Redesigning an antibody Fv against a Streptomyces tetratricopeptide repeat protein

Target, a tetratricopeptide repeat protein from Streptomyces: MEAARALTRAEDDLRAARDGIEEPARTFFFGEASLAHETACTLRDLHDQKGAISQFRRSVRTRGAAFKRTHAVTLSYLGATQISAGNVEEACATWSQAVDAMEEGIYSGRARQGVMQMRNLLTPYRRRGIPAAVELETRAARYLRTVD

Starting Fv, numbered sequentially along each chain: VH: DVQLQESGPSLVKPSQTLSLTCSVTGDSIRDNPLSWIRKFPGNRLEYMGYVKYTGKAYYNPSLKSRISITRDTSKNQYYLDLNSVTTEDTATYYCANVFGRYWGQGTLVTVSA VL: DIVLTQSPATLSVTPGNSVSLSCRASQSIRYDLHWYQQKSHESPRLLIKYTYRRLSGIPSRFRGRGRGTRFRLSINSVETEDFGMYFCQQHYGRIATFGGGTKLEIK

Predicted complex (target, then binder):
């Protein structure tokens, strides 16, 4: 309930900025990509998987290159949401992009946790020998071994 | 974009310590674990070691008693110290992202009396 | 230590022909095998990671395959810009190791 009201206020603030009304410096913090990411997290927590996926994709499309760390985290969350929705092939493709970004020098606690979550969620598919899941396990193991 | 550049002496005498600096621009070294790699005259590459984001270093066992890799996050620099060098340590020294995505241009260090 | 053995040491080829480079690991490294190119007076350049995954901007004539202990890098229709050194690298252990390299040179 409170999260939905906060998102509605953030969306109203962003619309006002787009209509040519200048906002305080805090509007830089809630740019379109950041707003889409937070909206997606709220929808995911409310169990709206399709809405969460839509907003995570919007965040990925609109993210500026300067926000590489947040981009990798958004991709990680998108992959987790896609696998929960049954979209295994899309999830593996998204996670492969997330790990690519992390291997380019992005490291954070959320990135590490995202890799650990990916490994856990992929376990049944690795056991079935799904090639993308087996590859992602190799990459996850190397990443965690290197950074842990 | 991330850029790496090695610097230090090009000539070191036997028994001395070889000391090199890797300067990083375009990213914080807190977020980008780096390694040191060297290439010998015969085109053989050797992975020397790396520092993970916590500052803990891991070394090639063949160098463990002589090598130290450290960093200064305020200067955004990594350092290599190799003690008790011999002519067999003559090589081109590289710093690189631990996943191999970014490499410095390399610096040739000759160990000679 | 995980030892990587590359063969041949030197490979002479006429541009337009295809070649295959070999890398063998002393133990299984699953897919944790990566290929680098190094031209004269340049730094190593990562071409292929995790056996077959080309980095962005790497031509499709470069293809990797293998698993476990046996790996190959193929270059279809070699171009003059492809000549130089090629190294395989494993990172299955905490400390990476490299193969001895293959020199690709013009015939």
């Amino acid at each position: 309930m409170e999260a939905a009201r906060a998102l509605t206020r953030a969306e109203d603030d962003l619309r006002a900025a787009r209509d040519g009304i200048e906002e305080p410096a805090r509007t830089f913090f809630f740019g379109e990509a950041s707003l889409a990411h937070e909206t997606a997290c709220t929808l995911r927590d409310l169990h709206d998987q399709k809405g969460a996926i839509s907003q995570f994709r919007r965040s990925v499309r609109t993210r500026g290159a300067a926000f590489k760390r947040t981009h990798a985290v958004t991709l990680s969350y998108l992959g987790a949401t896609q696998i929960s929705a049954g979209n295994v092939e899309e999830a593996c493709a998204t996670w492969s992009q997330a790990v690519d970004a992390m291997e380019e020098g992005i490291y954070s606690g959320r990135a590490r946790q995202g890799v650990m979550q990916m490994r856990n969620l992929l376990t049944p598919y690795r056991r079935r020998g799904i090639p993308a899941a087996v590859e992602l396990e190799t990459r996850a193991a190397r990443y965690l071994r290197t950074v842990d | 974009d991330v850029q790496l550049q090695e610097s230090g002496p090009s000539l070191v005498k036997p028994s001395q310590t070889l000391s090199l600096t890797c300067s990083v621009t375009g990213d914080s070294i807190r977020d980008n674990p780096l390694s040191w790699i060297r290439k010998f005259p015969g085109n053989r590459l050797e992975y020397m070691g790396y520092v993970k984001y916590t500052g803990k270093a891991y070394y090639n066992p063949s160098l463990k008693s002589r090598i130290s890799i450290t960093r200064d996050t305020s200067k955004n620099q990594y350092y290599l110290d190799l003690n008790s060098v011999t002519t067999e340590d003559t090589a081109t020294y590289y710093c690189a992202n631990v996943f191999g995505r970014y490499w410095g241009q390399g610096t040739l260090v000759t160990v000679s009396a | 230590d995980i030892v990587l053995t590359q063969s041949p040491a030197t490979l002479s080829v006429t541009p337009g022909n295809s070649v295959s480079l070999s890398c063998r690991a002393s133990q299984s490294i699953r897919y944790d095998l990566h290929w680098y190119q190094q031209k004269s007076h340049e730094s190593p350049r990562l071409l292929i990671k995790y056996t077959y995954r080309r980095l962005s901007g790497i031509p499709s004539r470069f293809r990797g395959r293998g698993r476990g202990t046996r790996f190959r890098l193929s270059i279809n229709s070699v171009e003059t810009e492809d000549f130089g050194m090629y190294f395989c690298q494993q990172h299955y252990g905490r400390i990476a190791t490299f193969g001895g390299g293959t020199k690709l040179e013009i015939k």

All structures and binding outcomes described here were computed, and none was measured.

Design 1. Heavy-chain p.Asp31Asn/p.Tyr53Val/p.Thr54Ser gave a better predicted binder than the starting Fv and became the current lead. In CDR-H2, Val53 gave up the tyrosine's hydrogen bond to target Tyr107 but lay against both that ring and target Val147, a pair well suited to a small hydrophobic side chain. In CDR-H1, Asn31 lost the salt bridge to target Arg69, while heavy-chain Ser54 only grazed the target's last two residues. Heavy-chain Lys52 and Val98 gained hydrogen bonds to target Arg145 and Arg142, respectively. The loops may have seated better, though no single change could be credited.

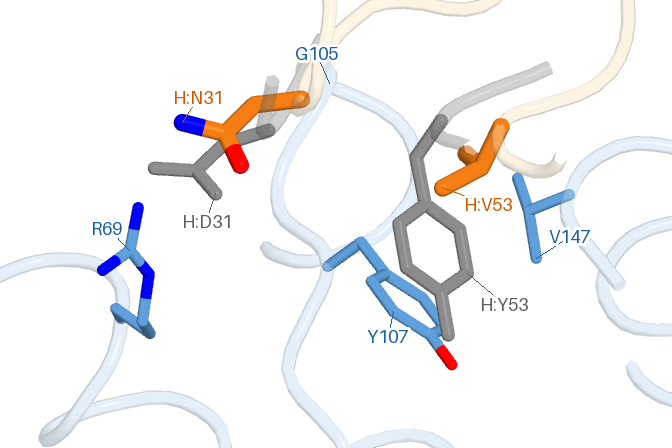
Heavy-chain p.Tyr53Val/p.Asp31Asn, with old side chains in gray, new ones in orange, and target Arg69, Gly105, Tyr107 and Val147 in blue. In every panel, a dashed line is a polar contact in that particular model; some don't hold up in repeat predictions, and the text doesn't count them.

Design 2. Heavy-chain p.Asn32Gln with light-chain p.Lys49Gly/p.Tyr92Trp left predicted affinity about the same and was not kept. Gln32 reached from CDR-H1 to hydrogen-bond with the backbone of target Glu104. In the light chain, Trp92 lost a backbone hydrogen bond to target Arg145, and removing framework Lys49 broke salt bridges to target Asp100 and Glu103. Heavy-chain Arg101 took over both acids, which may have cushioned that loss.

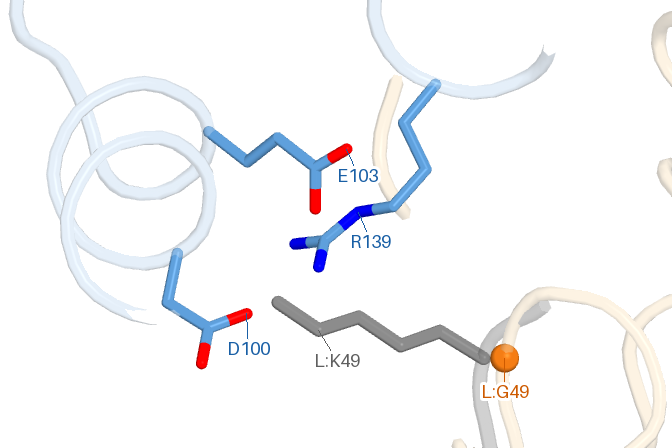
Light-chain p.Lys49Gly with target Asp100, Glu103 and Arg139.

Design 3. Heavy-chain p.Lys52Leu was expected to reduce affinity sharply and was discarded. Leucine preserved this CDR-H2 position's packing against target Thr146 and Asp148 but could not donate a hydrogen bond to the backbone of target Arg145. The salt bridge from light-chain Asp32 to that arginine also disappeared. Lysine's charged tip probably suited this spot, where a target helix ends in exposed carbonyls near an acidic residue.

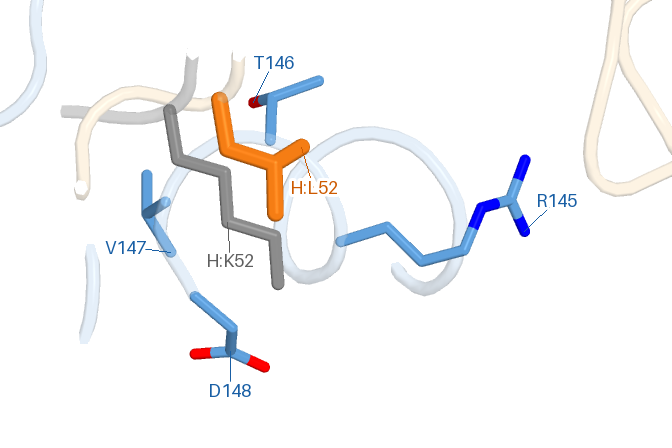
Heavy-chain p.Lys52Leu with target Arg145, Thr146, Val147 and Asp148.

Design 4. Combining heavy-chain p.Asn31His with light-chain p.His34Glu/p.Tyr50His made no appreciable difference to predicted binding, so the current lead stood. Heavy-chain His31 hydrogen-bonded to the backbone of target Tyr107, and light-chain Glu34 formed a salt bridge with target Arg142. In CDR-L2, however, His50 lacked the tyrosine's hydrogen bonds to target Glu103 and Arg142. Gains and losses may have cancelled.

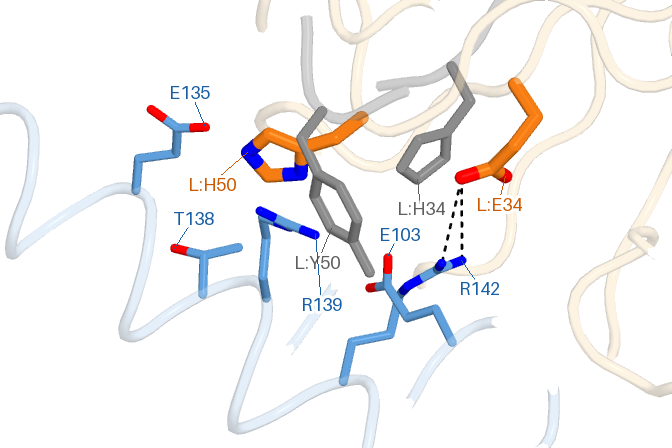
Light-chain p.Tyr50His/p.His34Glu with target Glu103, Glu135, Thr138, Arg139 and Arg142.

Design 5. On its own, heavy-chain p.Asn32Gln was expected to enhance affinity, and it was carried forward. Asparagine had made no stable contact, whereas glutamine, one methylene longer, hydrogen-bonded to the backbone of target Glu104. That reach apparently outweighed losses elsewhere, including the bond from heavy-chain Tyr102 to the same glutamate. The result suggested that the light-chain changes in design 2 had together offset a benefit.

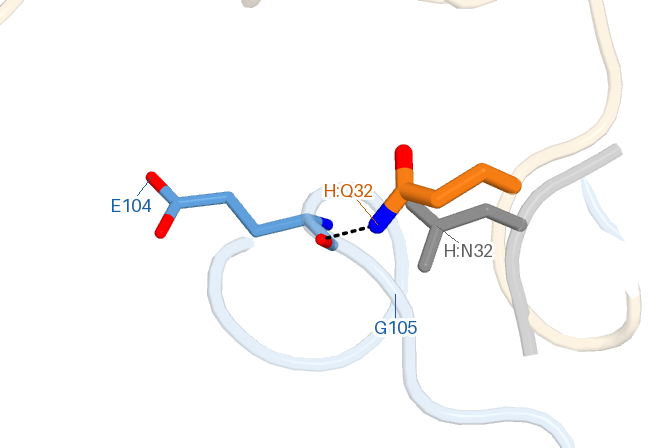
Heavy-chain p.Asn32Gln with target Glu104 and Gly105.

Design 6. Heavy-chain p.Ser54Asn plus light-chain p.Arg30Asn/p.Tyr50Trp yielded a comparable predicted binder, which was set aside. Light-chain Trp50 still lay against target Arg139 and Arg142 and hydrogen-bonded to target Glu103, but lost the hydrogen bond to Arg142. Light-chain Asn30 removed a positive charge near target Arg126, and heavy-chain Asn54 bonded to the backbone of target Asp148 instead of Val147. A larger aromatic seemed tolerable in CDR-L2, at least in this company.

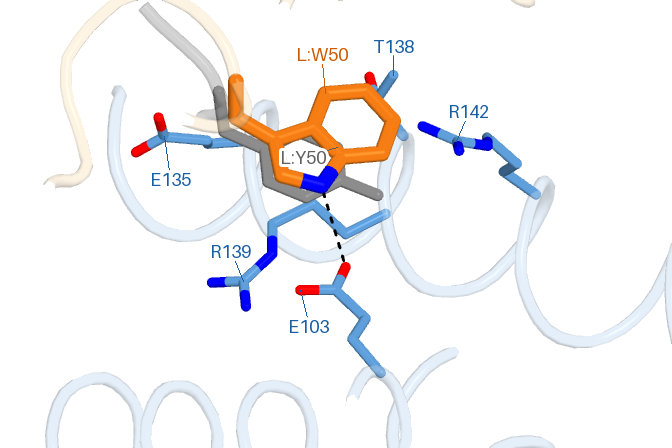
Light-chain p.Tyr50Trp with target Glu103, Glu135, Thr138, Arg139 and Arg142.

Design 7. With light-chain p.His91Ala, predicted affinity was essentially unchanged, and the current lead remained. Like histidine, alanine at this CDR-L3 position touched target Arg142 and used its own backbone to hydrogen-bond with target Arg145. The imidazole ring therefore appeared dispensable.

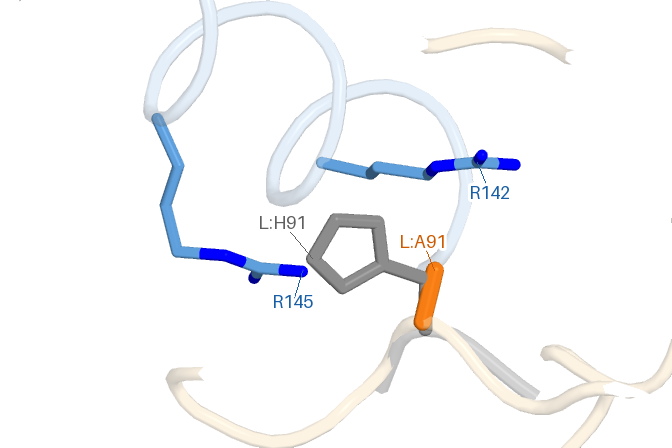
Light-chain p.His91Ala with target Arg142 and Arg145.

Design 8. Heavy-chain p.Asn31Ser/p.Lys52Gln with light-chain p.His34Asp produced a poorer predicted binder and was dropped. Heavy-chain Gln52 kept the hydrogen bond to the backbone of target Arg145 but lost the one to Asp148, along with the positive charge. Heavy-chain Ser31 no longer rested on target Gly105, and light-chain Asp34 lost the histidine's hydrogen bond to target Arg142. The outcome fitted a preference for lysine in CDR-H2, although any of the three changes could have contributed.

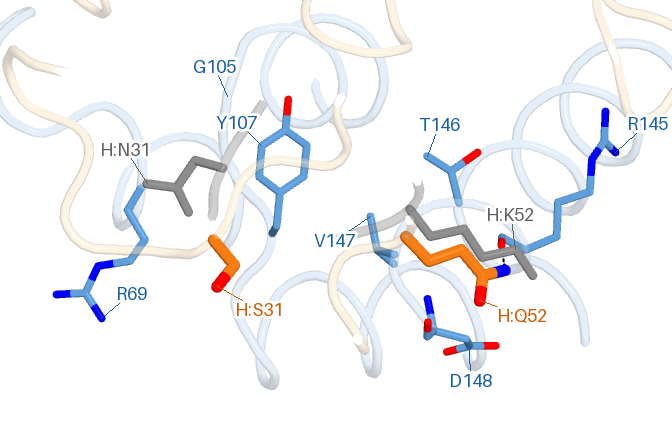
Heavy-chain p.Lys52Gln/p.Asn31Ser with target Arg69, Gly105, Tyr107 and Arg145 through Asp148.

Design 9. Heavy-chain p.Pro33Ala together with light-chain p.Arg30Leu/p.Arg53Thr was expected to reduce affinity and was not retained. In CDR-H1, the proline ring had nestled against target Tyr107 and Thr146, whereas alanine merely brushed the threonine. In CDR-L2, Thr53 lost the arginine's hydrogen bond to target Ser96 and salt bridge to Glu135. Removing positive charges near target Arg126 and Arg139 apparently did not make up for these losses.

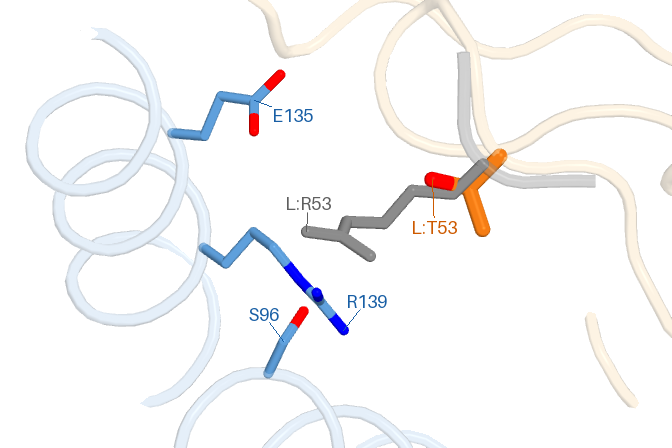
Light-chain p.Arg53Thr with target Ser96, Glu135 and Arg139.

Design 10. Heavy-chain p.Ser54Asn and light-chain p.Asp32Glu/p.Tyr52Pro made a poorer predicted binder, leaving the current lead in place. Heavy-chain Asn54 bonded as in design 6, and light-chain Glu32 met target Thr138 as aspartate had. Light-chain Pro52 lost both the tyrosine's hydrogen bond and its packing with target Glu135. That was the likeliest cause, particularly as proline can constrain a loop, but it was not tested alone.

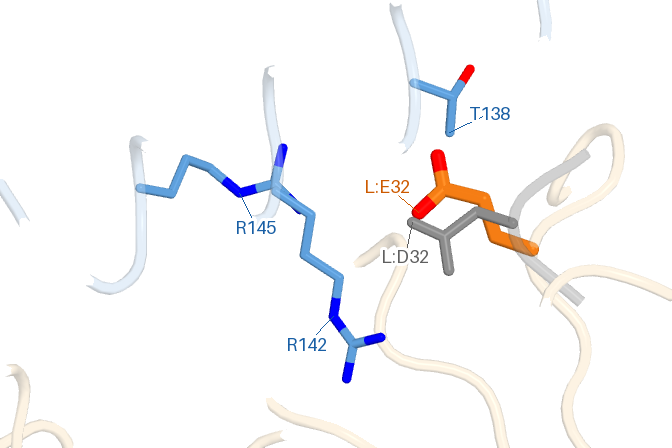
Light-chain p.Asp32Glu with target Thr138, Arg142 and Arg145.

Design 11. Light-chain p.Arg30Leu alone had little effect on predicted affinity and was not adopted. This CDR-L1 change removed the like charge near target Arg126, and leucine only skimmed target Thr138. Relieving that repulsion seemed insufficient by itself, and the decline in design 9 now pointed to its other two changes.

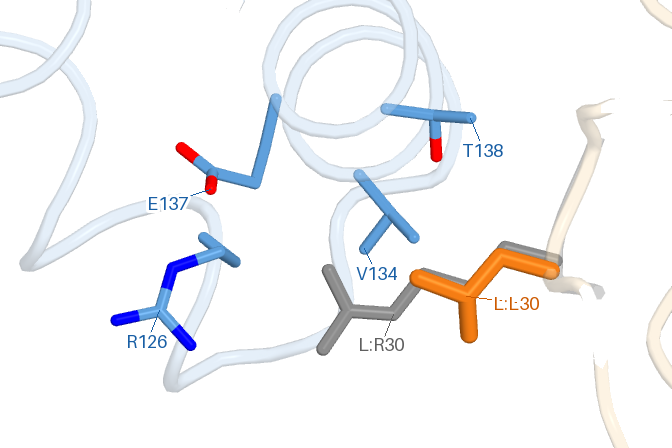
Light-chain p.Arg30Leu with target Arg126, Val134, Glu137 and Thr138.

Design 12. Heavy-chain p.Tyr58Glu with light-chain p.Arg30Ser/p.His91Ala was expected to enhance affinity and became the current lead. Light-chain Ser30 replaced the charge near target Arg126 with packing and a hydrogen bond to target Thr138. Light-chain Ala91 kept the histidine's contacts, and neighbouring Tyr92 regained its backbone bond to target Arg145. Heavy-chain position 58 made no stable contact before or after. Serine offered the most visible explanation, but a longer-range attraction between the new glutamate and this arginine-rich site was also possible.

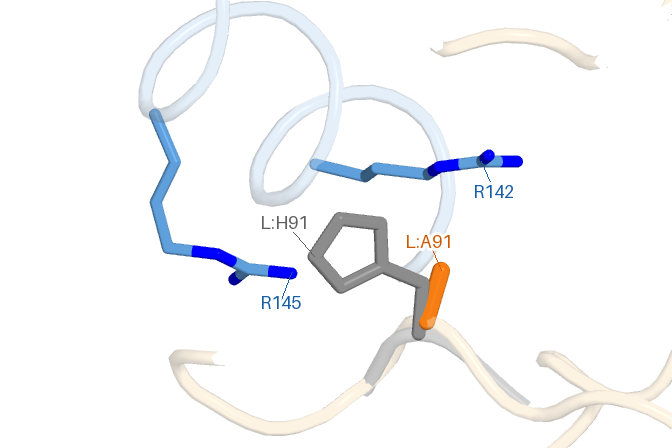
Light-chain p.His91Ala with target Arg142 and Arg145.

Design 13. Light-chain p.Ala91Trp resulted in a poorer predicted binder, so alanine stayed. Tryptophan kept the existing contacts and reached target Thr146, but heavy-chain Phe99 lost its packing on that threonine. Heavy-chain Val98 and Ser54 also lost hydrogen bonds to target Arg142 and Asp148, respectively. Where alanine and histidine had both fitted, the larger indole probably crowded CDR-H3.

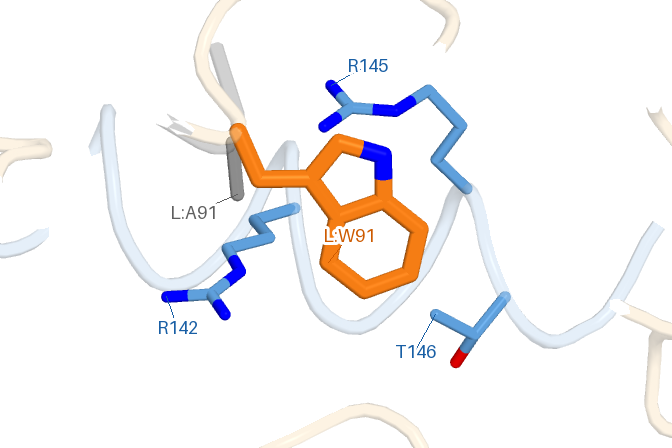
Light-chain p.Ala91Trp with target Arg142, Arg145 and Thr146.

Design 14. After heavy-chain p.Ser54Thr and light-chain p.Ser30Val/p.Tyr92Phe, predicted affinity stayed about level, and the changes were not kept. Heavy-chain Thr54 held on to target Asp148 but lost the backbone bond to Val147, while light-chain Phe92 preserved its backbone bond to target Arg145. Light-chain Val30 gave up the hydrogen bond to target Thr138 with no evident net cost, which cautioned against crediting that bond alone for design 12.

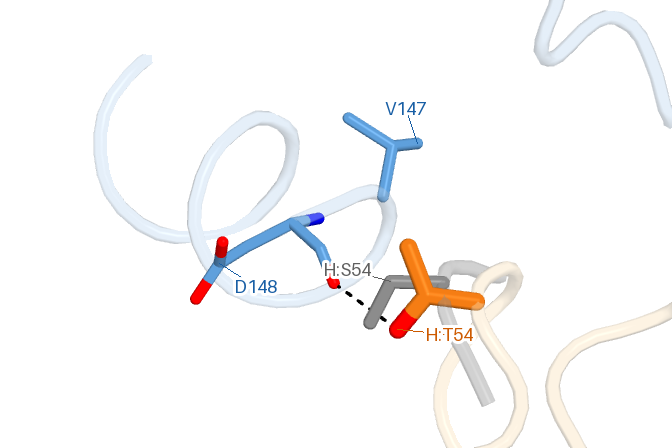
Heavy-chain p.Ser54Thr with target Val147 and Asp148.

Design 12 was the best overall, a far better predicted binder than the starting Fv, with a confidently modelled interface. It carried heavy-chain p.Asp31Asn/p.Asn32Gln/p.Tyr53Val/p.Thr54Ser/p.Tyr58Glu and light-chain p.Arg30Ser/p.His91Ala.

Final Fv: VH: DVQLQESGPSLVKPSQTLSLTCSVTGDSIRNQPLSWIRKFPGNRLEYMGYVKVSGKAEYNPSLKSRISITRDTSKNQYYLDLNSVTTEDTATYYCANVFGRYWGQGTLVTVSA VL: DIVLTQSPATLSVTPGNSVSLSCRASQSISYDLHWYQQKSHESPRLLIKYTYRRLSGIPSRFRGRGRGTRFRLSINSVETEDFGMYFCQQAYGRIATFGGGTKLEIK

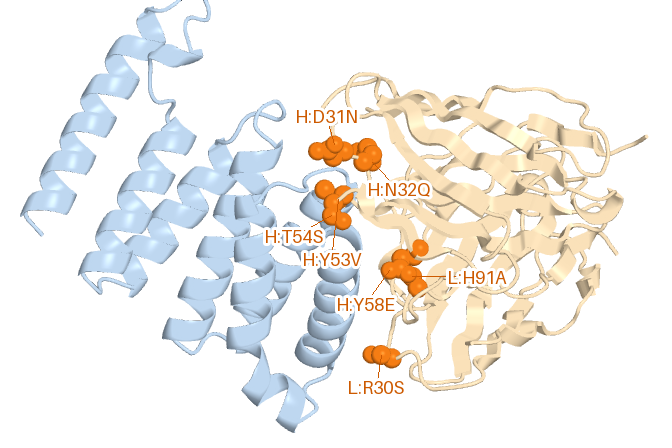
The whole final complex, with the target in pale blue, the binder in pale orange and side chains that differ from the start as orange spheres.

In the heavy chain, the predictions favored a close fit around target Tyr107 and Arg145 through Asp148. Pro33, Val53, Val98 and Phe99 supplied the binder's nonpolar packing, while its Lys52 and a small hydroxyl-bearing residue at 54 bonded to the target backbone. Heavy-chain Arg101 paired with target Glu104. Glutamine was preferred over asparagine at heavy-chain 32, although its hydrogen bond was not a steady feature of the final model.

In the light chain, they favored a hydrogen-bonding aromatic at 50 against target Glu103 and Arg142, with light-chain Lys49 and His34 supplying nearby polar contacts. Light-chain Tyr52 and Arg53 held target Glu135, and small side chains suited light-chain 30 and 91. The clearest things to avoid were leucine at heavy-chain 52 and tryptophan at light-chain 91. Losing the contacts of heavy-chain Pro33 or light-chain Tyr52 or Arg53 also looked unfavorable, though that evidence came only from combined changes.